# Antibody substitutions against dynein light chain Tctex-type 1

A lysine projects from a helix of the target, dynein light chain Tctex-type 1 from Oomycota, into the loops of an antibody Fv. All structures and binding effects described here are computed predictions, not laboratory measurements.

Target sequence: MSCGRPFKRRKIIMENAAYEFHQIQDEVKKITQEIPEKVLSGHTYHAADVHEWTTDISSQCLKELKGVANGSAGFKYIVNCTILQKRNAGYHTNSSCFWDAERDGSVSIRWENATMTCVLTVYCVSLQ

Starting antibody: VH: QVQLVQSGAEVKKPGASVKVSCKASGYTFDVHYINWMRQAPGQGLEWMGWILPLSGRTKYADKFQGRVTFTLDTSISTAYMELSRLRSDDTAVYYCAREQLLLGDALPYWGQGTLVTVSS VL: DVVMTQSPLSLPVTLGQPASISCRSSQSVLTTYGTALLHWYLQKPGQSPQLLIYKVSNRFSGVPDRFSGSGSGTDFTLKISRVEAEDVGVYYCMQGVGGTATFGQGTKLEIK

This is the structural model for those sequences.
């Protein structure tokens, strides 16, 4: 008895699966890589400037993410941008997410020059 | 349908200032850098700098640092370039152009150009 | 500062023949992720510049496939496989690394 079930399959396909992280992952990664490069290249760490830089990076990132998948109707985005001065000190950061790992995901990128490190993380949470 | 429309030609005397406008339409003005270039008659393109409308941050080419100022009126999606202490060798066509991030900050959209003539 | 050097500066060509334009940078045009920010523009007579090729080898929308870009390191080439009358104008390379931009001197393509 190949199908011992008397009822039709539930609608488990297509309607909600169209908004999964793997479908946008490459475009999100490109955005996440390119924005810190544009904003930070050619600069040396200055404490007076880092607020403006982190704001520019995170705001530009959110605006570009709106264009992903023709207007990003299927996702919410969270952007975290950290800039660290290089001082021969270690740092460690971690994030943990309680979400649907099949639909949701994140991209984290480390950008560096001689004086600073930028860690930019984008979390993509499927609305469906 | 991205469009950049610049102000009309200007004639100035040495020592004056000029302010060229660049009105943007067809896209979200805030997040795309506006670059300024000039081209003297019969010469190549010369980059002058950029402004980011989101924050008002600017970068000026070293040659123009101290003489050029980029400003905005975001309520009308317009960028401005002001060049002061004009000299005859500032005679050029001035262009605005919009960057595109995912094209590696290439400039796919240009204004029509504004001729600025500086003569005694 | 990055200096961009084009050759030749003047390029007379016969219709239907290939053309090749060289662009050399004085230093690397790579981002920290290894992407070369090298772009090509055409300025037709009396017009604003138009983007042809971005990131070395990618044709911008609407650019005919007779245009191609290549290169690595500091040496880059724009090729036109068969020159047409509408290809007349001045070709510029541009680099965008380090938050600045630098144009080459331009190569004037003419039909002889």
């Amino acid at each position: 008895m190949s199908c011992g079930r008397p009822f039709k399959r539930r609608k488990i396909i297509m309607e909600n699966a169209a908004y999964e992280f793997h479908q946008i992952q490459d475009e999100v990664k490109k955005i996440t890589q390119e924005i810190p490069e544009k904003v930070l290249s050619g600069h040396t760490y200055h404490a007076a400037d880092v607020h403006e830089w982190t704001t520019d990076i995170s705001s530009q990132c959110l605006k570009e993410l709106k264009g992903v998948a023709n207007g990003s109707a299927g996702f919410k985005y969270i952007v975290n941008c950290t800039i660290l001065q290089k001082r021969n000190a270690g740092y460690h950061t971690n994030s943990s997410c309680f979400w649907d790992a099949e639909r949701d995901g994140s991209v984290s990128i480390r950008w560096e020059n001689a004086t600073m490190t930028c860690v930019l993380t984008v979390y993509c949470v499927s609305l469906q | 349908q991205v469009q950049l429309v610049q102000s009309g030609a200007e004639v100035k005397k040495p020592g004056a200032s000029v302010k060229v406008s660049c009105k943007a339409s067809g896209y979200t003005f805030d997040v795309h850098y506006i670059n300024w270039m000039r081209q003297a008659p019969g010469q190549g393109l010369e980059w002058m700098g950029w402004i980011l409308p989101l924050s008002g941050r600017t970068k000026y080419a070293d040659k123009f640092q101290g003489r050029v100022t980029f400003t905005l009126d975001t309520s009308i999606s317009t960028a401005y370039m002001e060049l002061s202490r004009l000299r005859s060798d500032d005679t050029a066509v001035y262009y605005c152009a919009r960057e595109q991030l995912l094209l590696g900050d290439a400039l796919p959209y240009w204004g029509q150009g504004t001729l600025v003539t500086v003569s005694s | 500062d990055v200096v961009m050097t084009q050759s030749p500066l003047s390029l007379p060509v016969t219709l239907g023949q290939p053309a090749s334009i060289s662009c050399r940078s004085s230093q690397s045009v790579l981002t920290t992720y290894g992407t070369a920010l090298l772009h090509w523009y055409l300025q037709k007579p009396g017009q604003s510049p138009q983007l042809l090729i971005y990131k070395v080898s990618n044709r911008f929308s609407g650019v005919p496939d007779r245009f191609s870009g290549s290169g690595s390191g500091t040496d880059f080439t724009l090729k036109i496989s068969r020159v047409e009358a509408e290809d007349v104008g001045v070709y510029y390379c541009m680099q965008g690394v380090g938050g600045t931009a630098t144009f080459g001197q331009g190569t004037k393509l003419e039909i002889k």

In the starting model this lysine, target Lys38, forms salt bridges with heavy Glu99 and Asp105. Heavy and light always denote the antibody's chains, each numbered sequentially. Each trial modifies the parent, meaning the best design so far.

1. Heavy S55E replaces a CDR-H2 serine that hydrogen-bonds to target Asp56. The variant is predicted to bind much less tightly than the parent. It has no reliable pose, but a carboxylate beside target Asp56 and near Glu52 would probably be repelled.

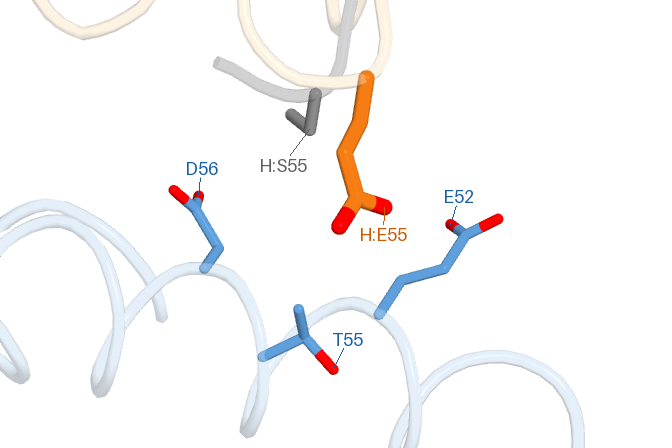
Heavy S55E with target Glu52, Thr55 and Asp56, showing the old side chain in gray, the new in orange and target residues in blue. Dashes in these pictures mark polar contacts in a single prediction; only those that persist from model to model count as bonds in the text.

2. Heavy Y33Q replaces a CDR-H1 tyrosine that rests against target Lys38. When it is introduced, predicted binding declines sharply. The new contacts are uncertain, though glutamine plausibly lacks the broad surface that the ring offers the lysine's hydrocarbon stem.

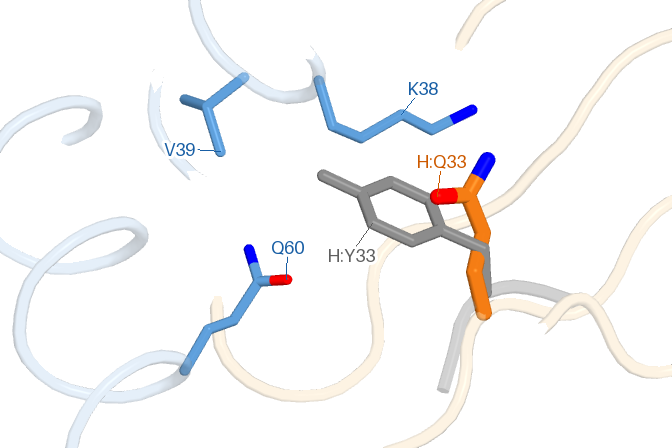
Heavy Y33Q laid onto the parent's pose, with target Lys38, Val39 and Gln60.

3. Heavy Y33E puts an acid in place of the same ring beside target Lys38. There is reason to expect much weaker binding. No dependable arrangement emerges, which suggests that a possible charge pair cannot make up for the tyrosine, particularly when the lysine already has acidic partners.

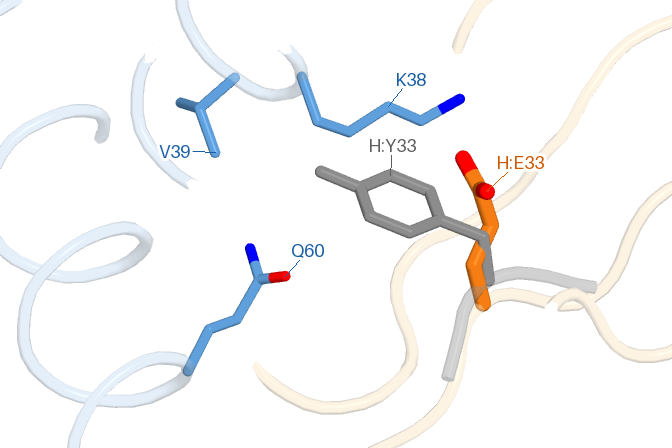
Heavy Y33E laid onto the parent's pose, with target Lys38, Val39 and Gln60.

4. Heavy L52F enlarges a CDR-H2 leucine touching target Gln60, while light G96A alters a CDR-L3 glycine with no persistent target contact. This variant is predicted to bind less tightly than the parent. Its placement is unresolved, and either crowding by the ring or a changed light-chain loop could be responsible.

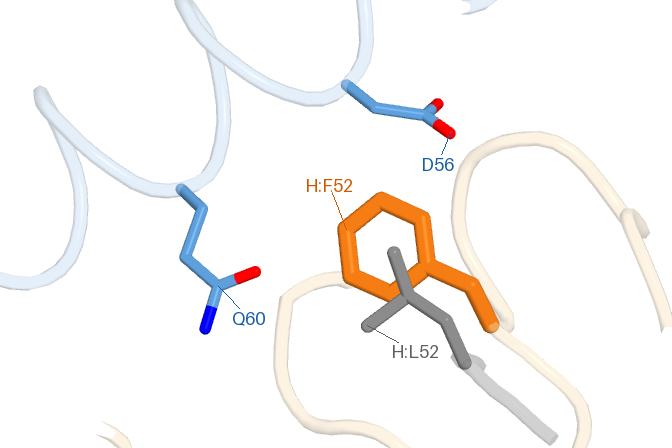
Heavy L52F with target Asp56 and Gln60.

5. Light G99D adds an acid at a CDR-L3 glycine that grazes target Lys38 and Ser41. With this substitution, modelled binding falls steeply. No contacts can be assigned with confidence. One possibility is that more negative charge is unwelcome near the antibody acids already surrounding that lysine.

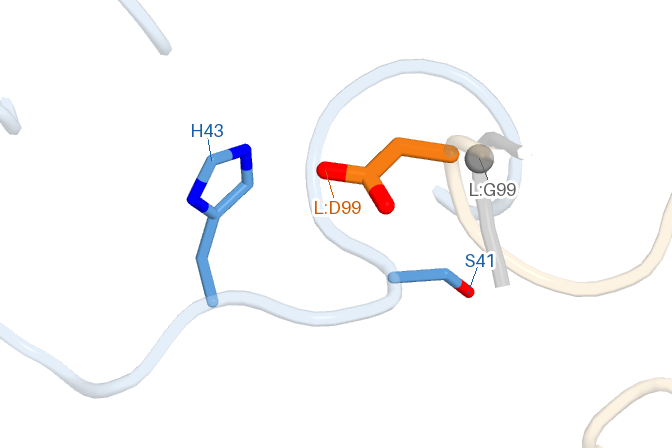
Light G99D with target Ser41 and His43.

6. Heavy T28D changes a CDR-H1 threonine that makes no lasting target contact, and heavy S55L removes the serine's hydrogen bond to target Asp56. The pair is expected to strengthen binding, and both substitutions enter the parent. Heavy Leu55 lies against target Asp56, while heavy Asp28 only brushes target Lys63. Heavy Val31 gains contact with target Glu64, and heavy Leu54 with target Gln60. Meanwhile, heavy Asp30 loses its salt bridge to target Lys63, and light Tyr33 its hydrogen bond to the target Arg110 backbone. Better packing may outweigh these losses, but neither substitution can be credited alone.

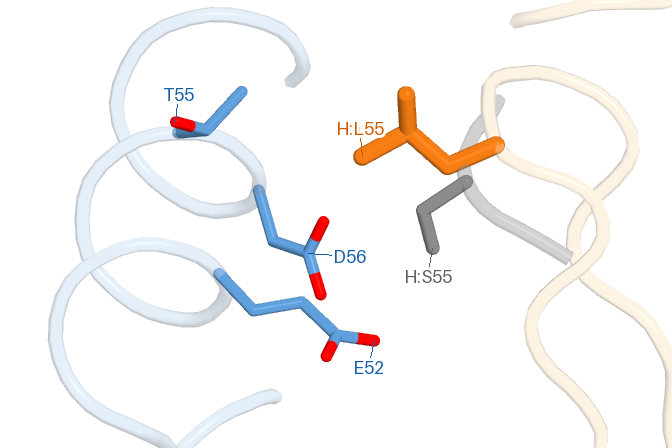
Heavy S55L with target Glu52, Thr55 and Asp56.

7. Light G99N places a neutral amide at a glycine that has no consistent target contact in this parent. The variant is predicted to bind more tightly and is carried forward. Light Asn99 nestles against target Lys38 and hydrogen-bonds to it, although the salt bridge between light Lys55 and target Glu34 disappears. Asparagine and aspartate are similar in size, so the contrast with trial 5 probably reflects charge, with the caveat that the parents differ.

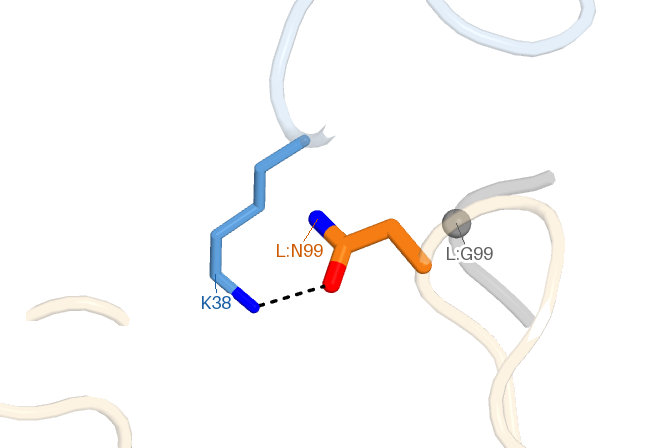
Light G99N with target Lys38.

8. Heavy D28R reverses a charge at the fringe of target Lys63 and Lys66. Heavy R57H accompanies it, replacing a CDR-H2 arginine that lies against target Glu52 and forms a salt bridge with Asp56. When both are introduced, predicted binding declines greatly. The model settles on no clear pose. Repulsion from the lysines and loss of the salt bridge are both plausible causes, since histidine is shorter than arginine and mostly neutral.

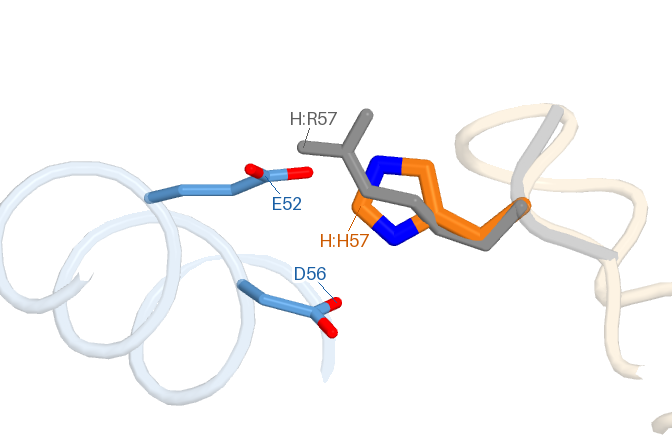
Heavy R57H with target Glu52 and Asp56.

9. Heavy D28I removes the acid skirting target Lys63 and Lys66. Alongside it, heavy Y33F strips the hydroxyl from a tyrosine that now touches target Lys38 and Gln60 and hydrogen-bonds to the latter. There is reason to expect far weaker binding. The resulting geometry is uncertain. The hydroxyl may matter as well as the ring, but this trial cannot separate its loss from that of the aspartate.

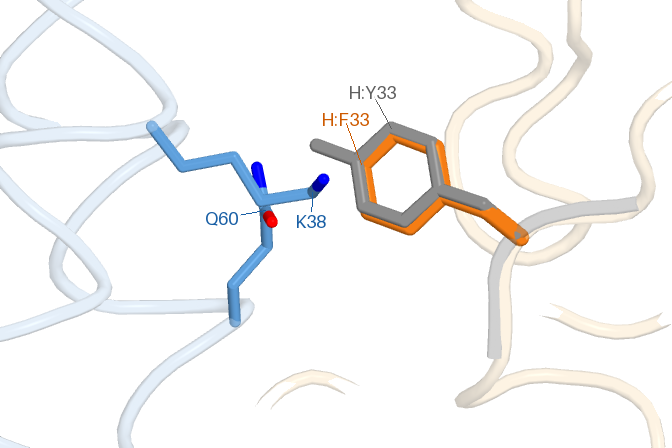
Heavy Y33F laid onto the parent's pose, with target Lys38 and Gln60.

10. Heavy V31Y enlarges a CDR-H1 valine that sits against target Lys63. The variant is predicted to bind far less tightly than the parent. The tyrosine still reaches that lysine, but heavy Leu52 loses contact with target Gln60, and heavy Leu54 with target Ser59 and Gln60. The bulky ring seems to lever the neighboring loop off the helix.

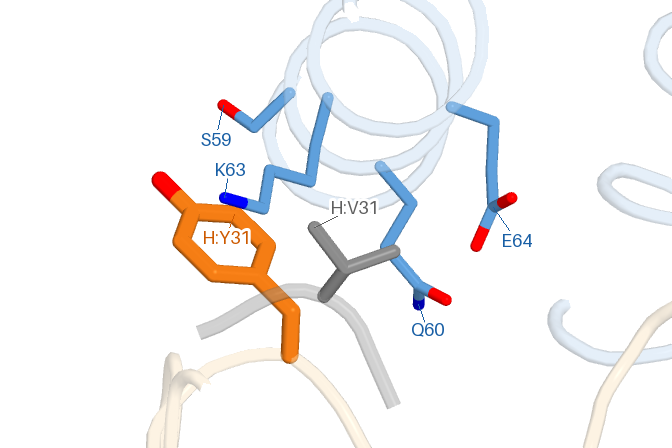
Heavy V31Y with target Ser59, Gln60, Lys63 and Glu64.

11. Light T32H replaces a CDR-L1 threonine that fits against target Glu37 and Trp111 and hydrogen-bonds to both, also engaging the glutamate through its backbone. When histidine is introduced, computed binding drops sharply. No trustworthy pose results, and the ring is probably too large to reproduce threonine's close polar fit.

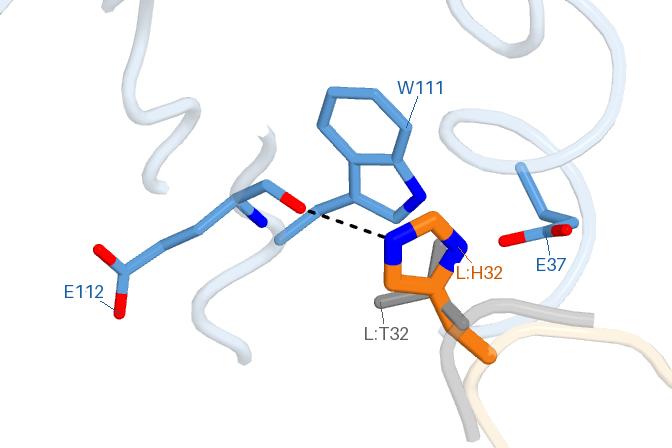
Light T32H with target Glu37, Trp111 and Glu112.

12. Light G98H adds a side chain to a CDR-L3 glycine that just reaches target Ser41. Binding is expected to be stronger, and the variant becomes the parent. The histidine contacts target Ser41 and Gly42, hydrogen-bonding to the serine and to the glycine's backbone. This target loop appears to offer both room and partners for a polar ring.

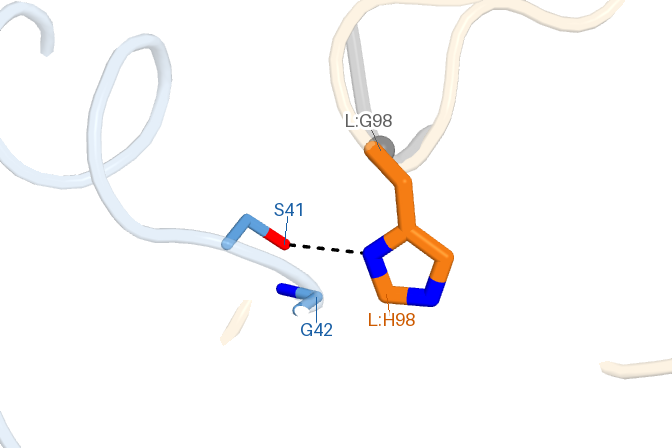
Light G98H with target Ser41 and Gly42.

13. Heavy L54E replaces a CDR-H2 leucine lying across target Ser59, Gln60 and Lys63, while light T32P replaces the threonine bonded to target Glu37 and Trp111. The variant is predicted to bind much less tightly. Its contacts cannot be placed, and either substitution could be at fault: glutamate brings charge into a packed spot, and proline has neither a hydroxyl nor a backbone amide hydrogen.

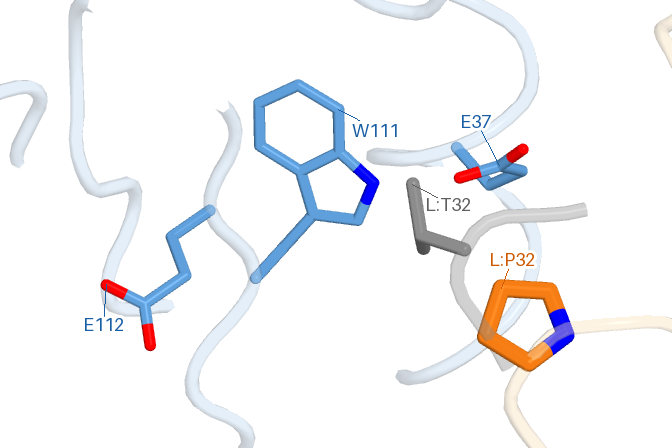
Light T32P with target Glu37, Trp111 and Glu112.

14. Heavy R57Y replaces the arginine that touches target Glu52 and pairs with target Asp56. When it is introduced into the parent, predicted binding declines. Tyrosine contacts both acids but cannot form a salt bridge, suggesting that positive charge matters here beyond filling space.

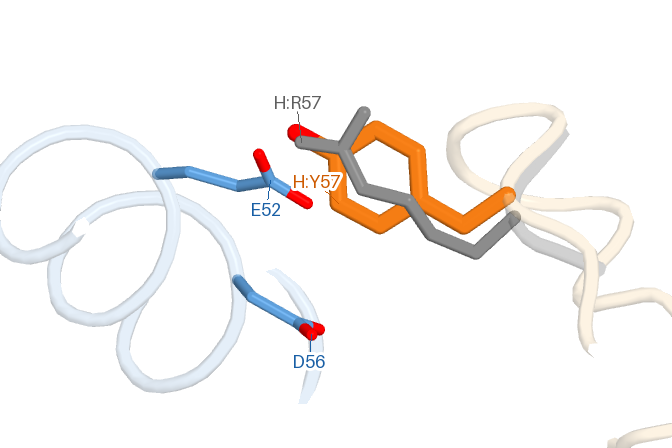
Heavy R57Y with target Glu52 and Asp56.

The best design in the series is that of trial 12, carrying heavy T28D and S55L with light G98H and G99N. It is predicted to bind far better than the start, and its interface is modelled with confidence.

Final antibody: VH: QVQLVQSGAEVKKPGASVKVSCKASGYDFDVHYINWMRQAPGQGLEWMGWILPLLGRTKYADKFQGRVTFTLDTSISTAYMELSRLRSDDTAVYYCAREQLLLGDALPYWGQGTLVTVSS VL: DVVMTQSPLSLPVTLGQPASISCRSSQSVLTTYGTALLHWYLQKPGQSPQLLIYKVSNRFSGVPDRFSGSGSGTDFTLKISRVEAEDVGVYYCMQGVHNTATFGQGTKLEIK

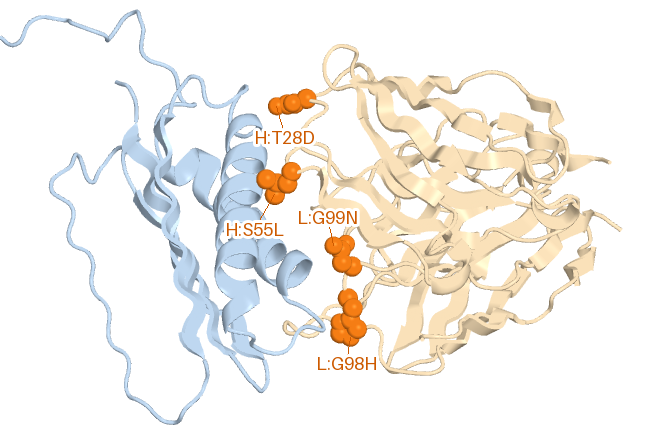
The whole final complex, with the target in pale blue, the antibody in pale orange and side chains that differ from the start as orange spheres.

The predictions favor surrounding target Lys38 with the acids heavy Glu99 and Asp105, the ring of heavy Tyr33 and the neutral amide of light Asn99. Nearby, they favor a small hydroxyl-bearing residue, light Thr32, against target Glu37 and Trp111, and a polar ring, light His98, at target Ser41 and Gly42. Heavy Leu101 and Leu102 add hydrophobic packing on the helices, though no trial varies them or the CDR-H3 acids.

Along the target helix from Glu52 to Glu64, the preferred set is compact heavy Val31, leucines at heavy 52, 54 and 55, and complementary charges: heavy Arg57 for target Asp56, and heavy Asp30 for target Lys63, a pairing present again in the final model. The predictions disfavor acids at heavy 33, heavy 55 or light 99, bulky rings at heavy 31 or light 32, and loss of heavy Tyr33 or Arg57.